# An antibody Fv against an SMI1/KNR4 family protein

The target was an SMI1/KNR4 family protein from Bacillales, possibly a single domain of it: MIFEKISFYPGKITYEDFDIDINKPLDFEDDGLKEDMFKVQYPDNFILDIGWYSGVNKFNIYIIKDFDWDNPIKKTECDLVDLYSKTETYAVYIRDLLSN

The starting binder was an antibody Fv: VH: QVQLQQSDAELVKPGASVKISCKASGYDFTEYLMHWVKQKPEQGLEWIGYIDPSNGQTKYNEKFKGKATLTADKSSSTAYMQLNSLTSEDSAVYFCKMGHPGYWGQGTTLTVSS VL: DIVMTQSQKFMSTSLGNRVSVTCKASQNINNNVAWFQQKPGQSPKTLIYSASNRLSGVPDRFTGSGSGTDFTLTINNVQSEDLAEYFCQQNGNLPRTFGGGTKLEIK

Here is the predicted structure of the unmutated complex.
């Protein structure tokens, strides 16, 4: 549970399929690294999405509005060491934005 | 260390405008909303609005539409609030506040006096 | 606008006591409440967010509770440095609104 201490409220986790252990190096054959790894659905059609892009060996974290994947509200690429902090930052941003 | 450093106190005449700055350091300025809050002596706190420094989008309390204008400069990690057509009712301490987790600037005292 | 009511404007207590500051919202705001401390001459400091989550660096004698419309900030083992005004804020609706504040005095 890599994101155990992150609150995604008011979003609901709708997809979670990966085997990453934050205390171990990435195992590209065994950790379930794929484009569809983690997704949180929010009110007002916001989505937080995390996937792995093997072409660049990076995680991609997106905030999407109204299913517009071509024009994300936020997008970043990161390595495992930054994955937790970047995810938390994006969850905080969405929560603050939706506090209306 | 997260720090929000606001510009110095202002003494201005009615009808003037003022621009208060809030310089952010110790975090990625574009990753969080920046909020502005008004505090009058002997009165409570009022939320003015926010700006998203990443794209310049703003949201205002209806009470402050036309009074306050929020901007941000990504290159200097600085948010600004301009207050227009000042009256004595605008005399207050104004705070910038990083969105959650809630770090506050030190406040800027505005005195509108004739 | 959502009205946040802090019915007690002043509270007085002694060192080591427990005090509870209350805040009532005019409509259901789930857990969308933050608590701030403002010491004389200083800017506000966030203590609690999302009704019960303590910000890093805030002493564990500060606890938040409640949901819906009724919220409480509890200060256990009150210390002299807890002399301050305490505000609640709702952030579930725009405009975001604050309670009127509760001044805590230490005898």

The site centred on the target's helical stretch from E88 to L98, flanked by strand residues K74 and T76 and loop residues K5, S7, Y9, S99 and N100. Numbering is sequential along each chain, and residues labelled heavy-chain or light-chain belong to the binder. Nothing was measured experimentally; all structures and binding effects are computational predictions.

## The target helix and its neighbours

The first step combined heavy-chain T30Q/Y50S/H100Q. Heavy-chain T30 had made a backbone hydrogen bond to target K74, while Y50 grazed target L97 and H100 packed against target V92. For predicted binding, the combination was detrimental, and the starting design was kept. No reliable pose emerged, so the contacts could not explain the loss.

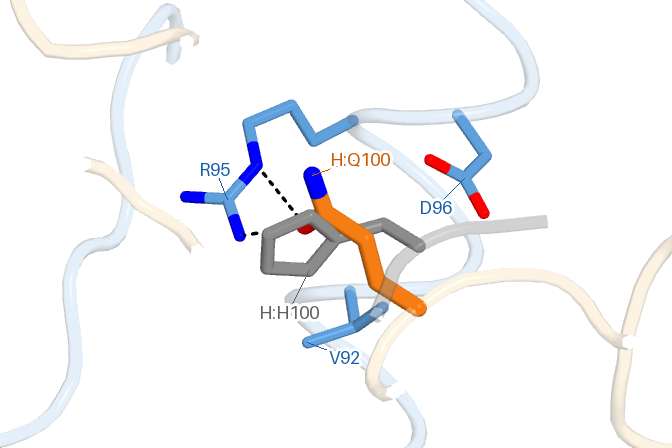
Heavy-chain H100Q beside target V92, R95 and D96, with the old side chain gray, the new one orange and target residues blue. Here and below, any dashes link polar atoms that lie close in one sampled model; the description keeps to bonds found in a majority of the models.

The next step paired heavy-chain Y32H, whose tyrosine lay against target T89 and V92, with light-chain N32L, whose asparagine only brushed target Y9. With both in place, predicted binding was far stronger, and this became the best design so far. The histidine still packed on T89, and the leucine settled against target Y9 and R95, plausibly suiting the aromatic ring and the arginine's hydrocarbon stem. Heavy-chain E31 and Y50 gained hydrogen bonds to target Y90 and the D96 backbone, respectively, while light-chain contacts with target S99 and N100 were lost. Neither substitution could be credited alone.

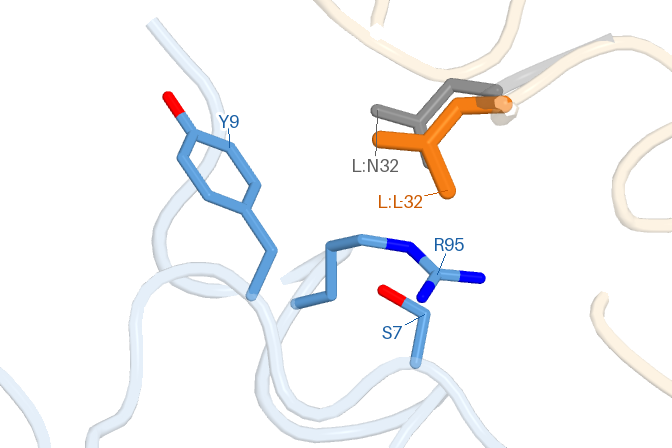
Light-chain N32L beside target S7, Y9 and R95, with the old binder laid onto the new pose.

Heavy-chain L33I then came with light-chain Y49H. The leucine had rested on target Y93 and D96, and the tyrosine, a framework residue, had packed and hydrogen-bonded against target E88. The predicted outcome was a steep decline, and the pair was dropped. Without a dependable pose the cause stayed open, although isoleucine branches closer to the backbone than leucine, and histidine has less reach than tyrosine.

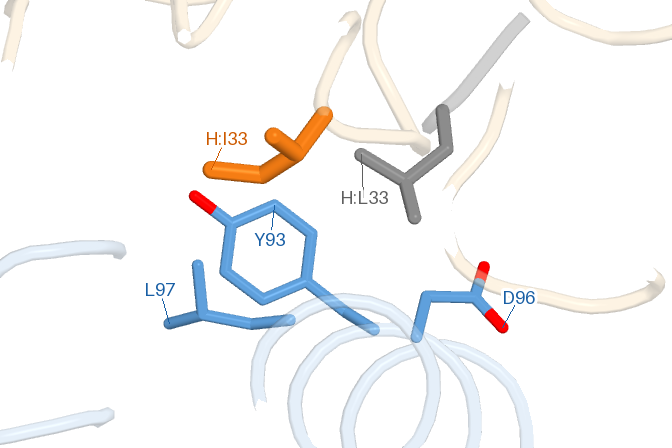
Heavy-chain L33I beside target Y93, D96 and L97.

## The loop around target K5 and Y9

Light-chain N53S shortened a CDR-L2 side chain that packed against target K5 and hydrogen-bonded to its backbone. As far as predicted binding went, it was neutral, and it was not retained. The serine barely reached K5, suggesting that this peripheral contact contributed little.

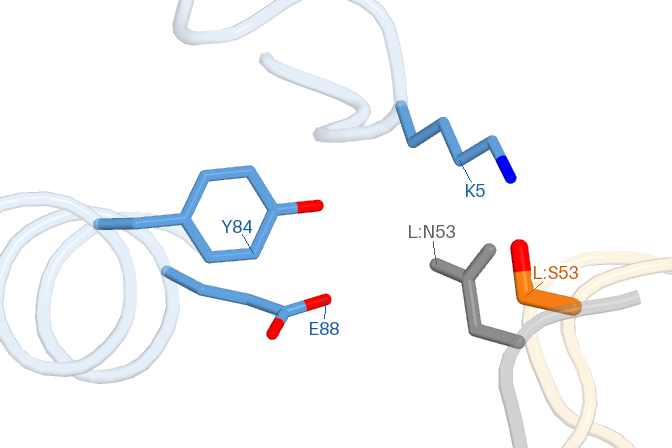
Light-chain N53S beside target K5, Y84 and E88.

Light-chain G92I added a side chain in CDR-L3, where glycine had made no consistent target contact. Modelled binding was far stronger than for the best design so far, and the substitution was carried forward. The isoleucine packed against target Y9, as light-chain L32 also did. It probably buried aromatic surface that glycine had left uncovered.

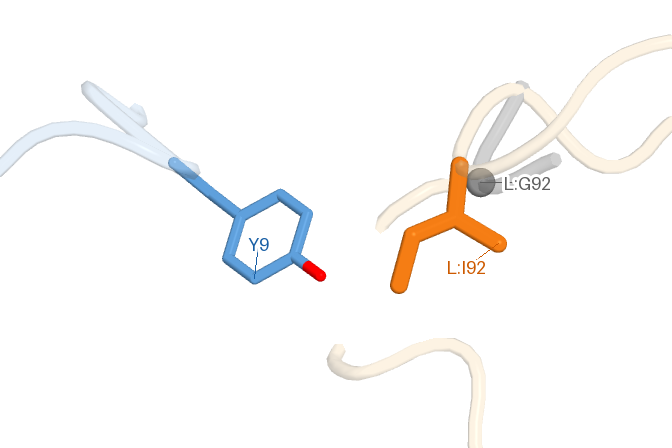
Light-chain G92I beside target Y9.

## The flanks of the helix

Heavy-chain D52N/S54G arrived with light-chain Y49F. Heavy-chain D52 had formed a salt bridge with target K74 and had packed and hydrogen-bonded against target Y93. Heavy-chain S54 also hydrogen-bonded to K74, and light-chain Y49 to target E88. The computed result was a large decline, and the set was discarded.

The pose shifted, with the asparagine keeping only the bond to Y93, the glycine making no stable contact, and the phenylalanine packing on E88 without a hydrogen bond. Removing a charge and both hydroxyls had left K74 and E88 without these polar partners, a likely cost that could not be divided among the substitutions.

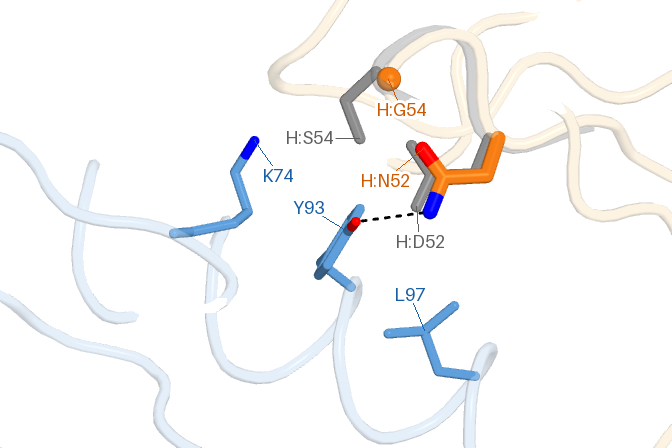
Heavy-chain D52N/S54G beside target K74, Y93 and L97.

Light-chain L32Y enlarged the residue lying against target Y9 and R95. It was predicted to be strongly detrimental, so leucine stayed. The tyrosine kept both neighbours and added a hydrogen bond to target S7. Across the interface, however, heavy-chain E31 traded its bond to target Y90 for target T76 and K86, and heavy-chain H35 lost its bond to target D96. The larger ring may have disturbed the overall fit, outweighing its local gains.

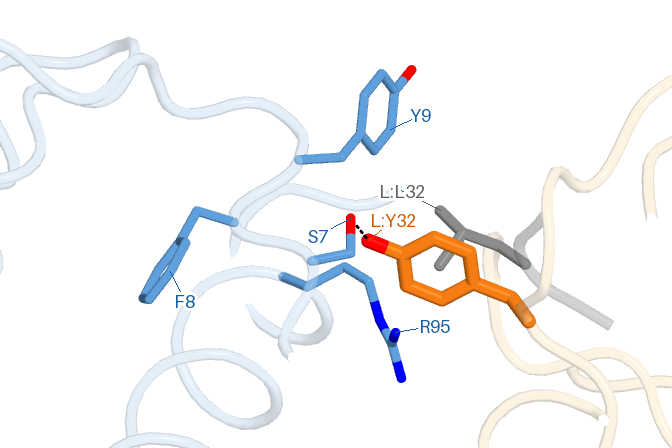
Light-chain L32Y beside target S7, F8, Y9 and R95.

Heavy-chain E31K/K59Q/G99F altered each heavy-chain CDR. The glutamate had hydrogen-bonded to target Y90, the lysine had bonded to the backbone of target L97 and S99, and the glycine had skimmed target V92. Expected binding was far weaker, and none was kept. The pose was too uncertain to show why, though a positive charge near target K74 or a bulky ring in place of glycine could each have interfered.

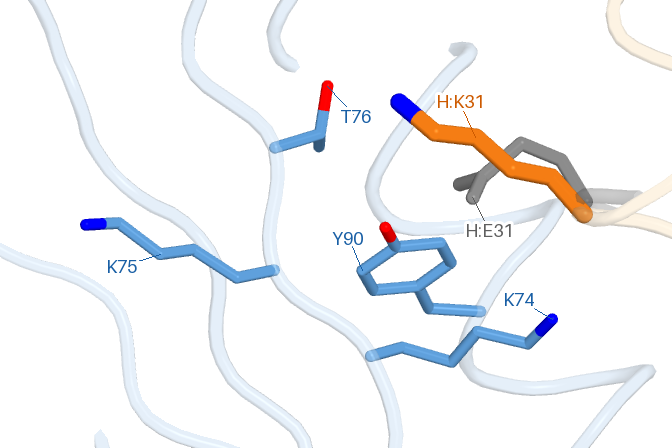
Heavy-chain E31K beside target K74, K75, T76 and Y90, with the variant laid onto the earlier design's pose.

## The target's C-terminal residues

Light-chain N93L replaced an asparagine in glancing contact with target S99 and N100. The prediction was essentially no change, and asparagine remained. The leucine only grazed N100, so its hydrophobic surface apparently found little to bury.

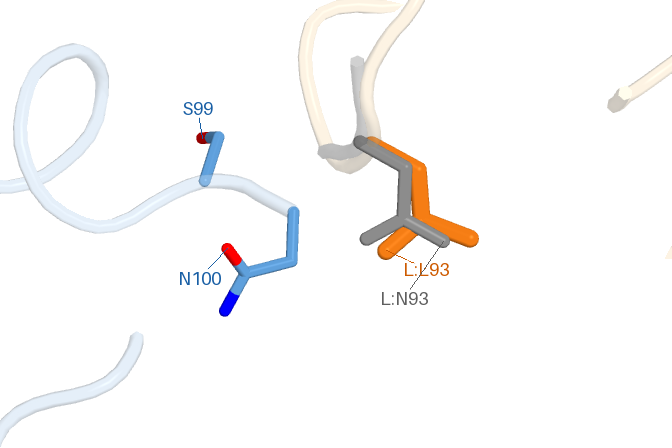
Light-chain N93L beside target S99 and N100.

Light-chain L94P changed a residue that packed on target S99 and shared a backbone-to-backbone hydrogen bond with target N100. It was detrimental to modelled binding and was set aside. Proline packed against both residues, and light-chain R96 gained a bond to the backbone of target D96, but the bond to N100 disappeared. Proline has no backbone NH to donate, which may explain the loss.

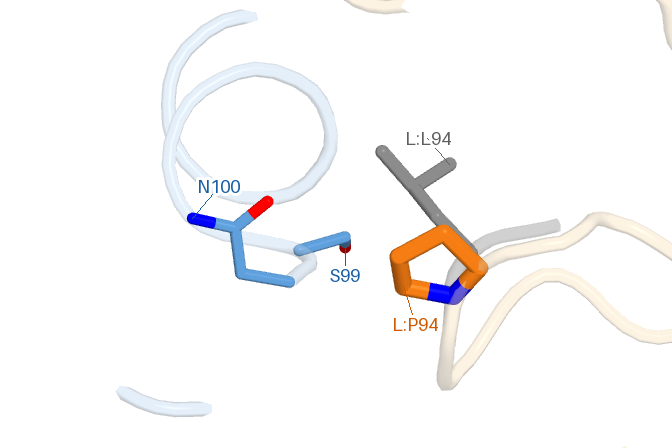
Light-chain L94P beside target S99 and N100.

Light-chain L94E put a carboxylate in place of the same leucine against target S99 and N100. Predicted binding was far weaker than for the best design so far, which stood. The binder adopted a different pose in which the glutamate had no lasting target contact. Since glutamate retains its backbone NH, the side chain seemed to matter too, perhaps because negative charge was unwelcome near the end of the target chain.

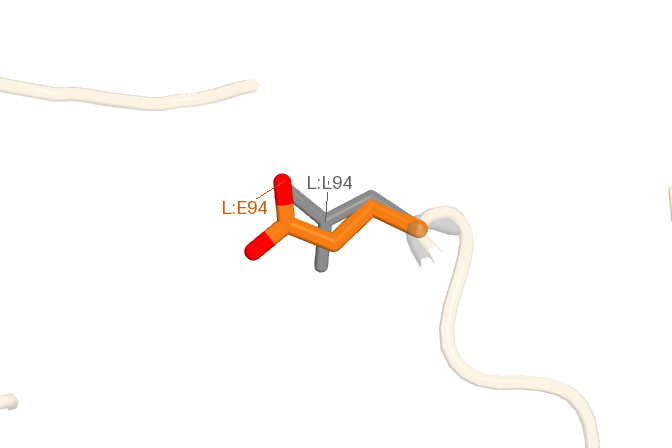
Light-chain L94E, with the old binder laid onto the new pose and no target residue close enough to be drawn.

## Around target E88, R95 and D96

Heavy-chain H100K replaced a CDR-H3 histidine that hydrogen-bonded to target E88 and packed against E88 and V92. The computed outcome was a sharp decline, and histidine was retained. No trustworthy pose was obtained. Although lysine might seem a natural partner for E88, the compact ring may have offered a fit that a flexible chain could not, consistent with the earlier set containing glutamine here.

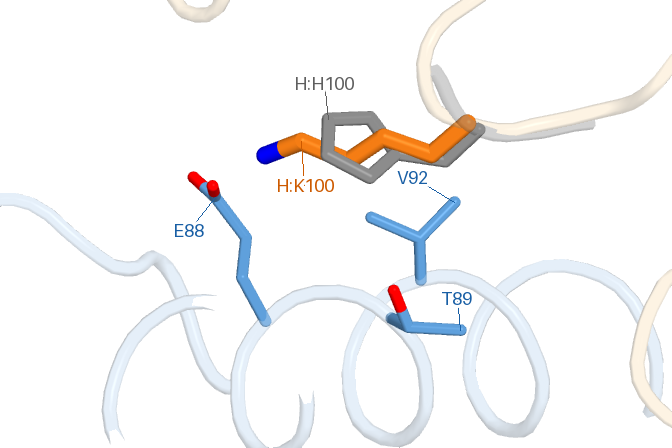
Heavy-chain H100K beside target E88, T89 and V92, with the variant laid onto the earlier design's pose.

Light-chain L32D/Y49R/R96P replaced the leucine against target Y9 and R95, the tyrosine bonded to target E88, and the arginine salt-bridged to target D96. For predicted binding, the set was highly detrimental and was dropped. The aspartate formed a salt bridge with R95 but no longer packed on Y9, the new arginine scarcely met E88, and the proline made no steady contact. Light-chain N91 gained a hydrogen bond to D96, but the new interactions apparently could not repay the combined losses.

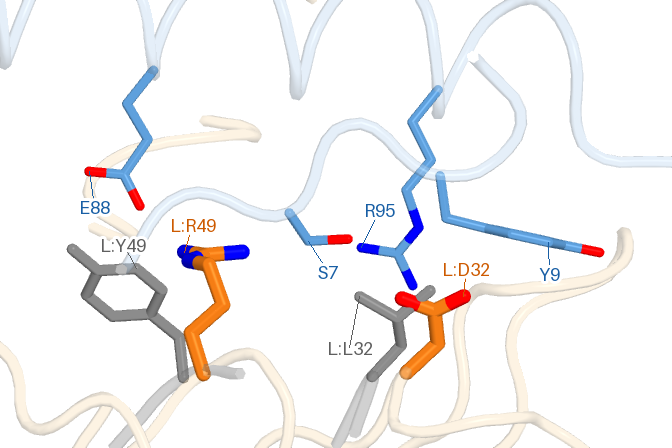
Light-chain L32D/Y49R beside target S7, Y9, E88 and R95.

In light-chain N30R/N91Q/R96H, the asparagines had only brushed target Y9 and R95, respectively, while the arginine held the salt bridge to target D96. With these substitutions, predicted binding was stronger, giving a new best design so far. Light-chain R30 packed on Y9, Q91 lay loosely by R95 and D96, and H96 hydrogen-bonded to D96. Further coverage of Y9 may have helped, though no substitution was isolated. The salt bridge was evidently dispensable in this combination.

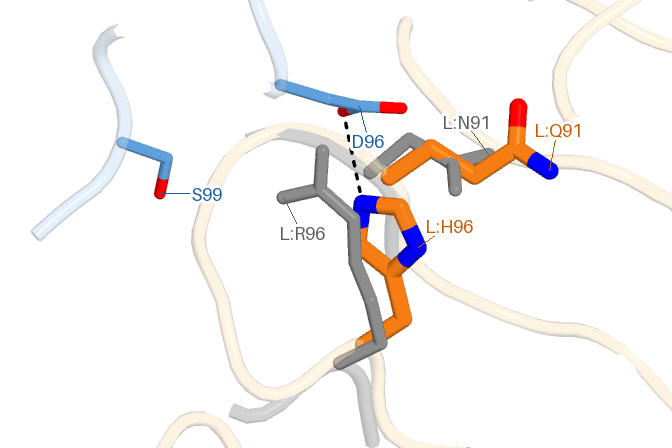
Light-chain N91Q/R96H beside target D96 and S99.

Light-chain Q91D then introduced an acid where glutamine lightly touched target R95 and D96. Computed binding showed no real change, so glutamine stayed. The residue made a backbone hydrogen bond to R95 but no salt bridge, while heavy-chain Y50 lost its bond to the D96 backbone. The gain and loss may have cancelled.

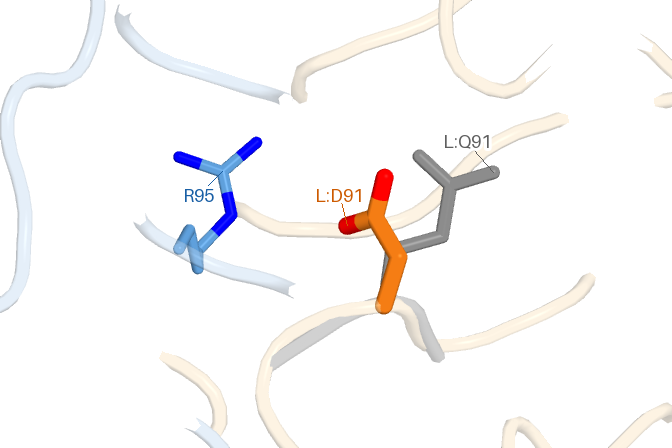
Light-chain Q91D beside target R95.

Light-chain R30D/L32D/L94Y replaced the arginine on target Y9, the leucine on target Y9 and R95, and the leucine whose backbone bonded to target S99 and N100. The set was predicted to be severely detrimental and was not adopted. Light-chain D30 hydrogen-bonded to Y9 and Y94 spread across target D96, S99 and N100, but D32 barely reached its neighbours. Heavy-chain Y50 lost its hold on D96, and heavy-chain D52 its salt bridge to target K74. Those losses and the thinner packing at light-chain position 32 probably outweighed the new contacts.

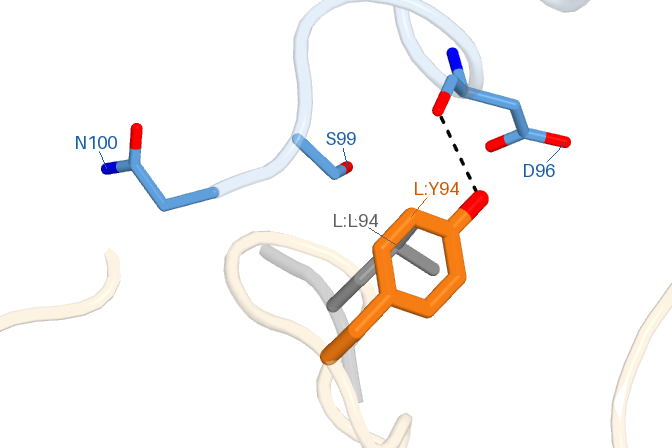
Light-chain L94Y beside target D96, S99 and N100.

## What the target wants from a binder

The best design overall carried heavy-chain Y32H and light-chain N30R/N32L/N91Q/G92I/R96H: VH: QVQLQQSDAELVKPGASVKISCKASGYDFTEHLMHWVKQKPEQGLEWIGYIDPSNGQTKYNEKFKGKATLTADKSSSTAYMQLNSLTSEDSAVYFCKMGHPGYWGQGTTLTVSS VL: DIVMTQSQKFMSTSLGNRVSVTCKASQNIRNLVAWFQQKPGQSPKTLIYSASNRLSGVPDRFTGSGSGTDFTLTINNVQSEDLAEYFCQQQINLPHTFGGGTKLEIK

Its interface was modelled with confidence, and its predicted binding was far better than that of the starting design.

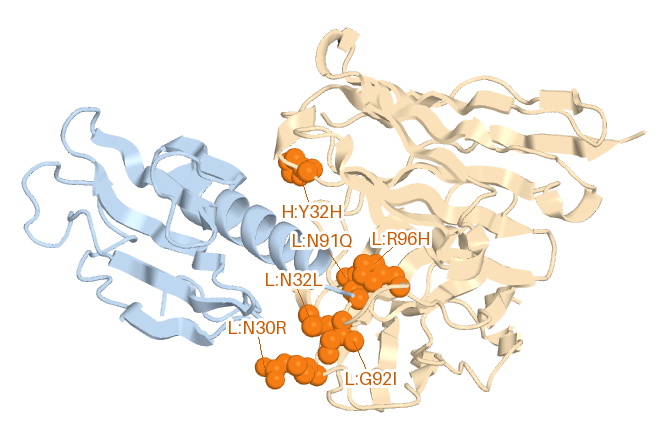
The final complex, with the target pale blue, the binder pale orange and side chains that differ from the start as orange spheres.

The predictions favored covering target Y9 with medium-sized aliphatic side chains, light-chain I92 and L32, with light-chain R30 alongside. Along the helix, they favored keeping heavy-chain H100 against target E88 and V92, and at the target's end, light-chain L94 with its nonpolar side chain and free backbone NH.

Other preferences rested on combined substitutions and were less certain. Heavy-chain H32 and L33 supplied packing on target T89 and Y93, while heavy-chain D52 and S54 gave target K74 an acid and a hydroxyl. Hydrogen-bonding side chains served target E88 (light-chain Y49), Y90 (heavy-chain E31), D96 (heavy-chain Y50 and light-chain H96) and the L97 and S99 backbone (heavy-chain K59). Light-chain positions 53, 91 and 93 tolerated the alternatives tried.

The predictions disfavored tyrosine at light-chain 32, proline or glutamate at light-chain 94, lysine at heavy-chain 100, and both sets with aspartate at light-chain 32. Overall, they favored close packing with the polar network intact over simply placing opposite charges beside the target's charged residues.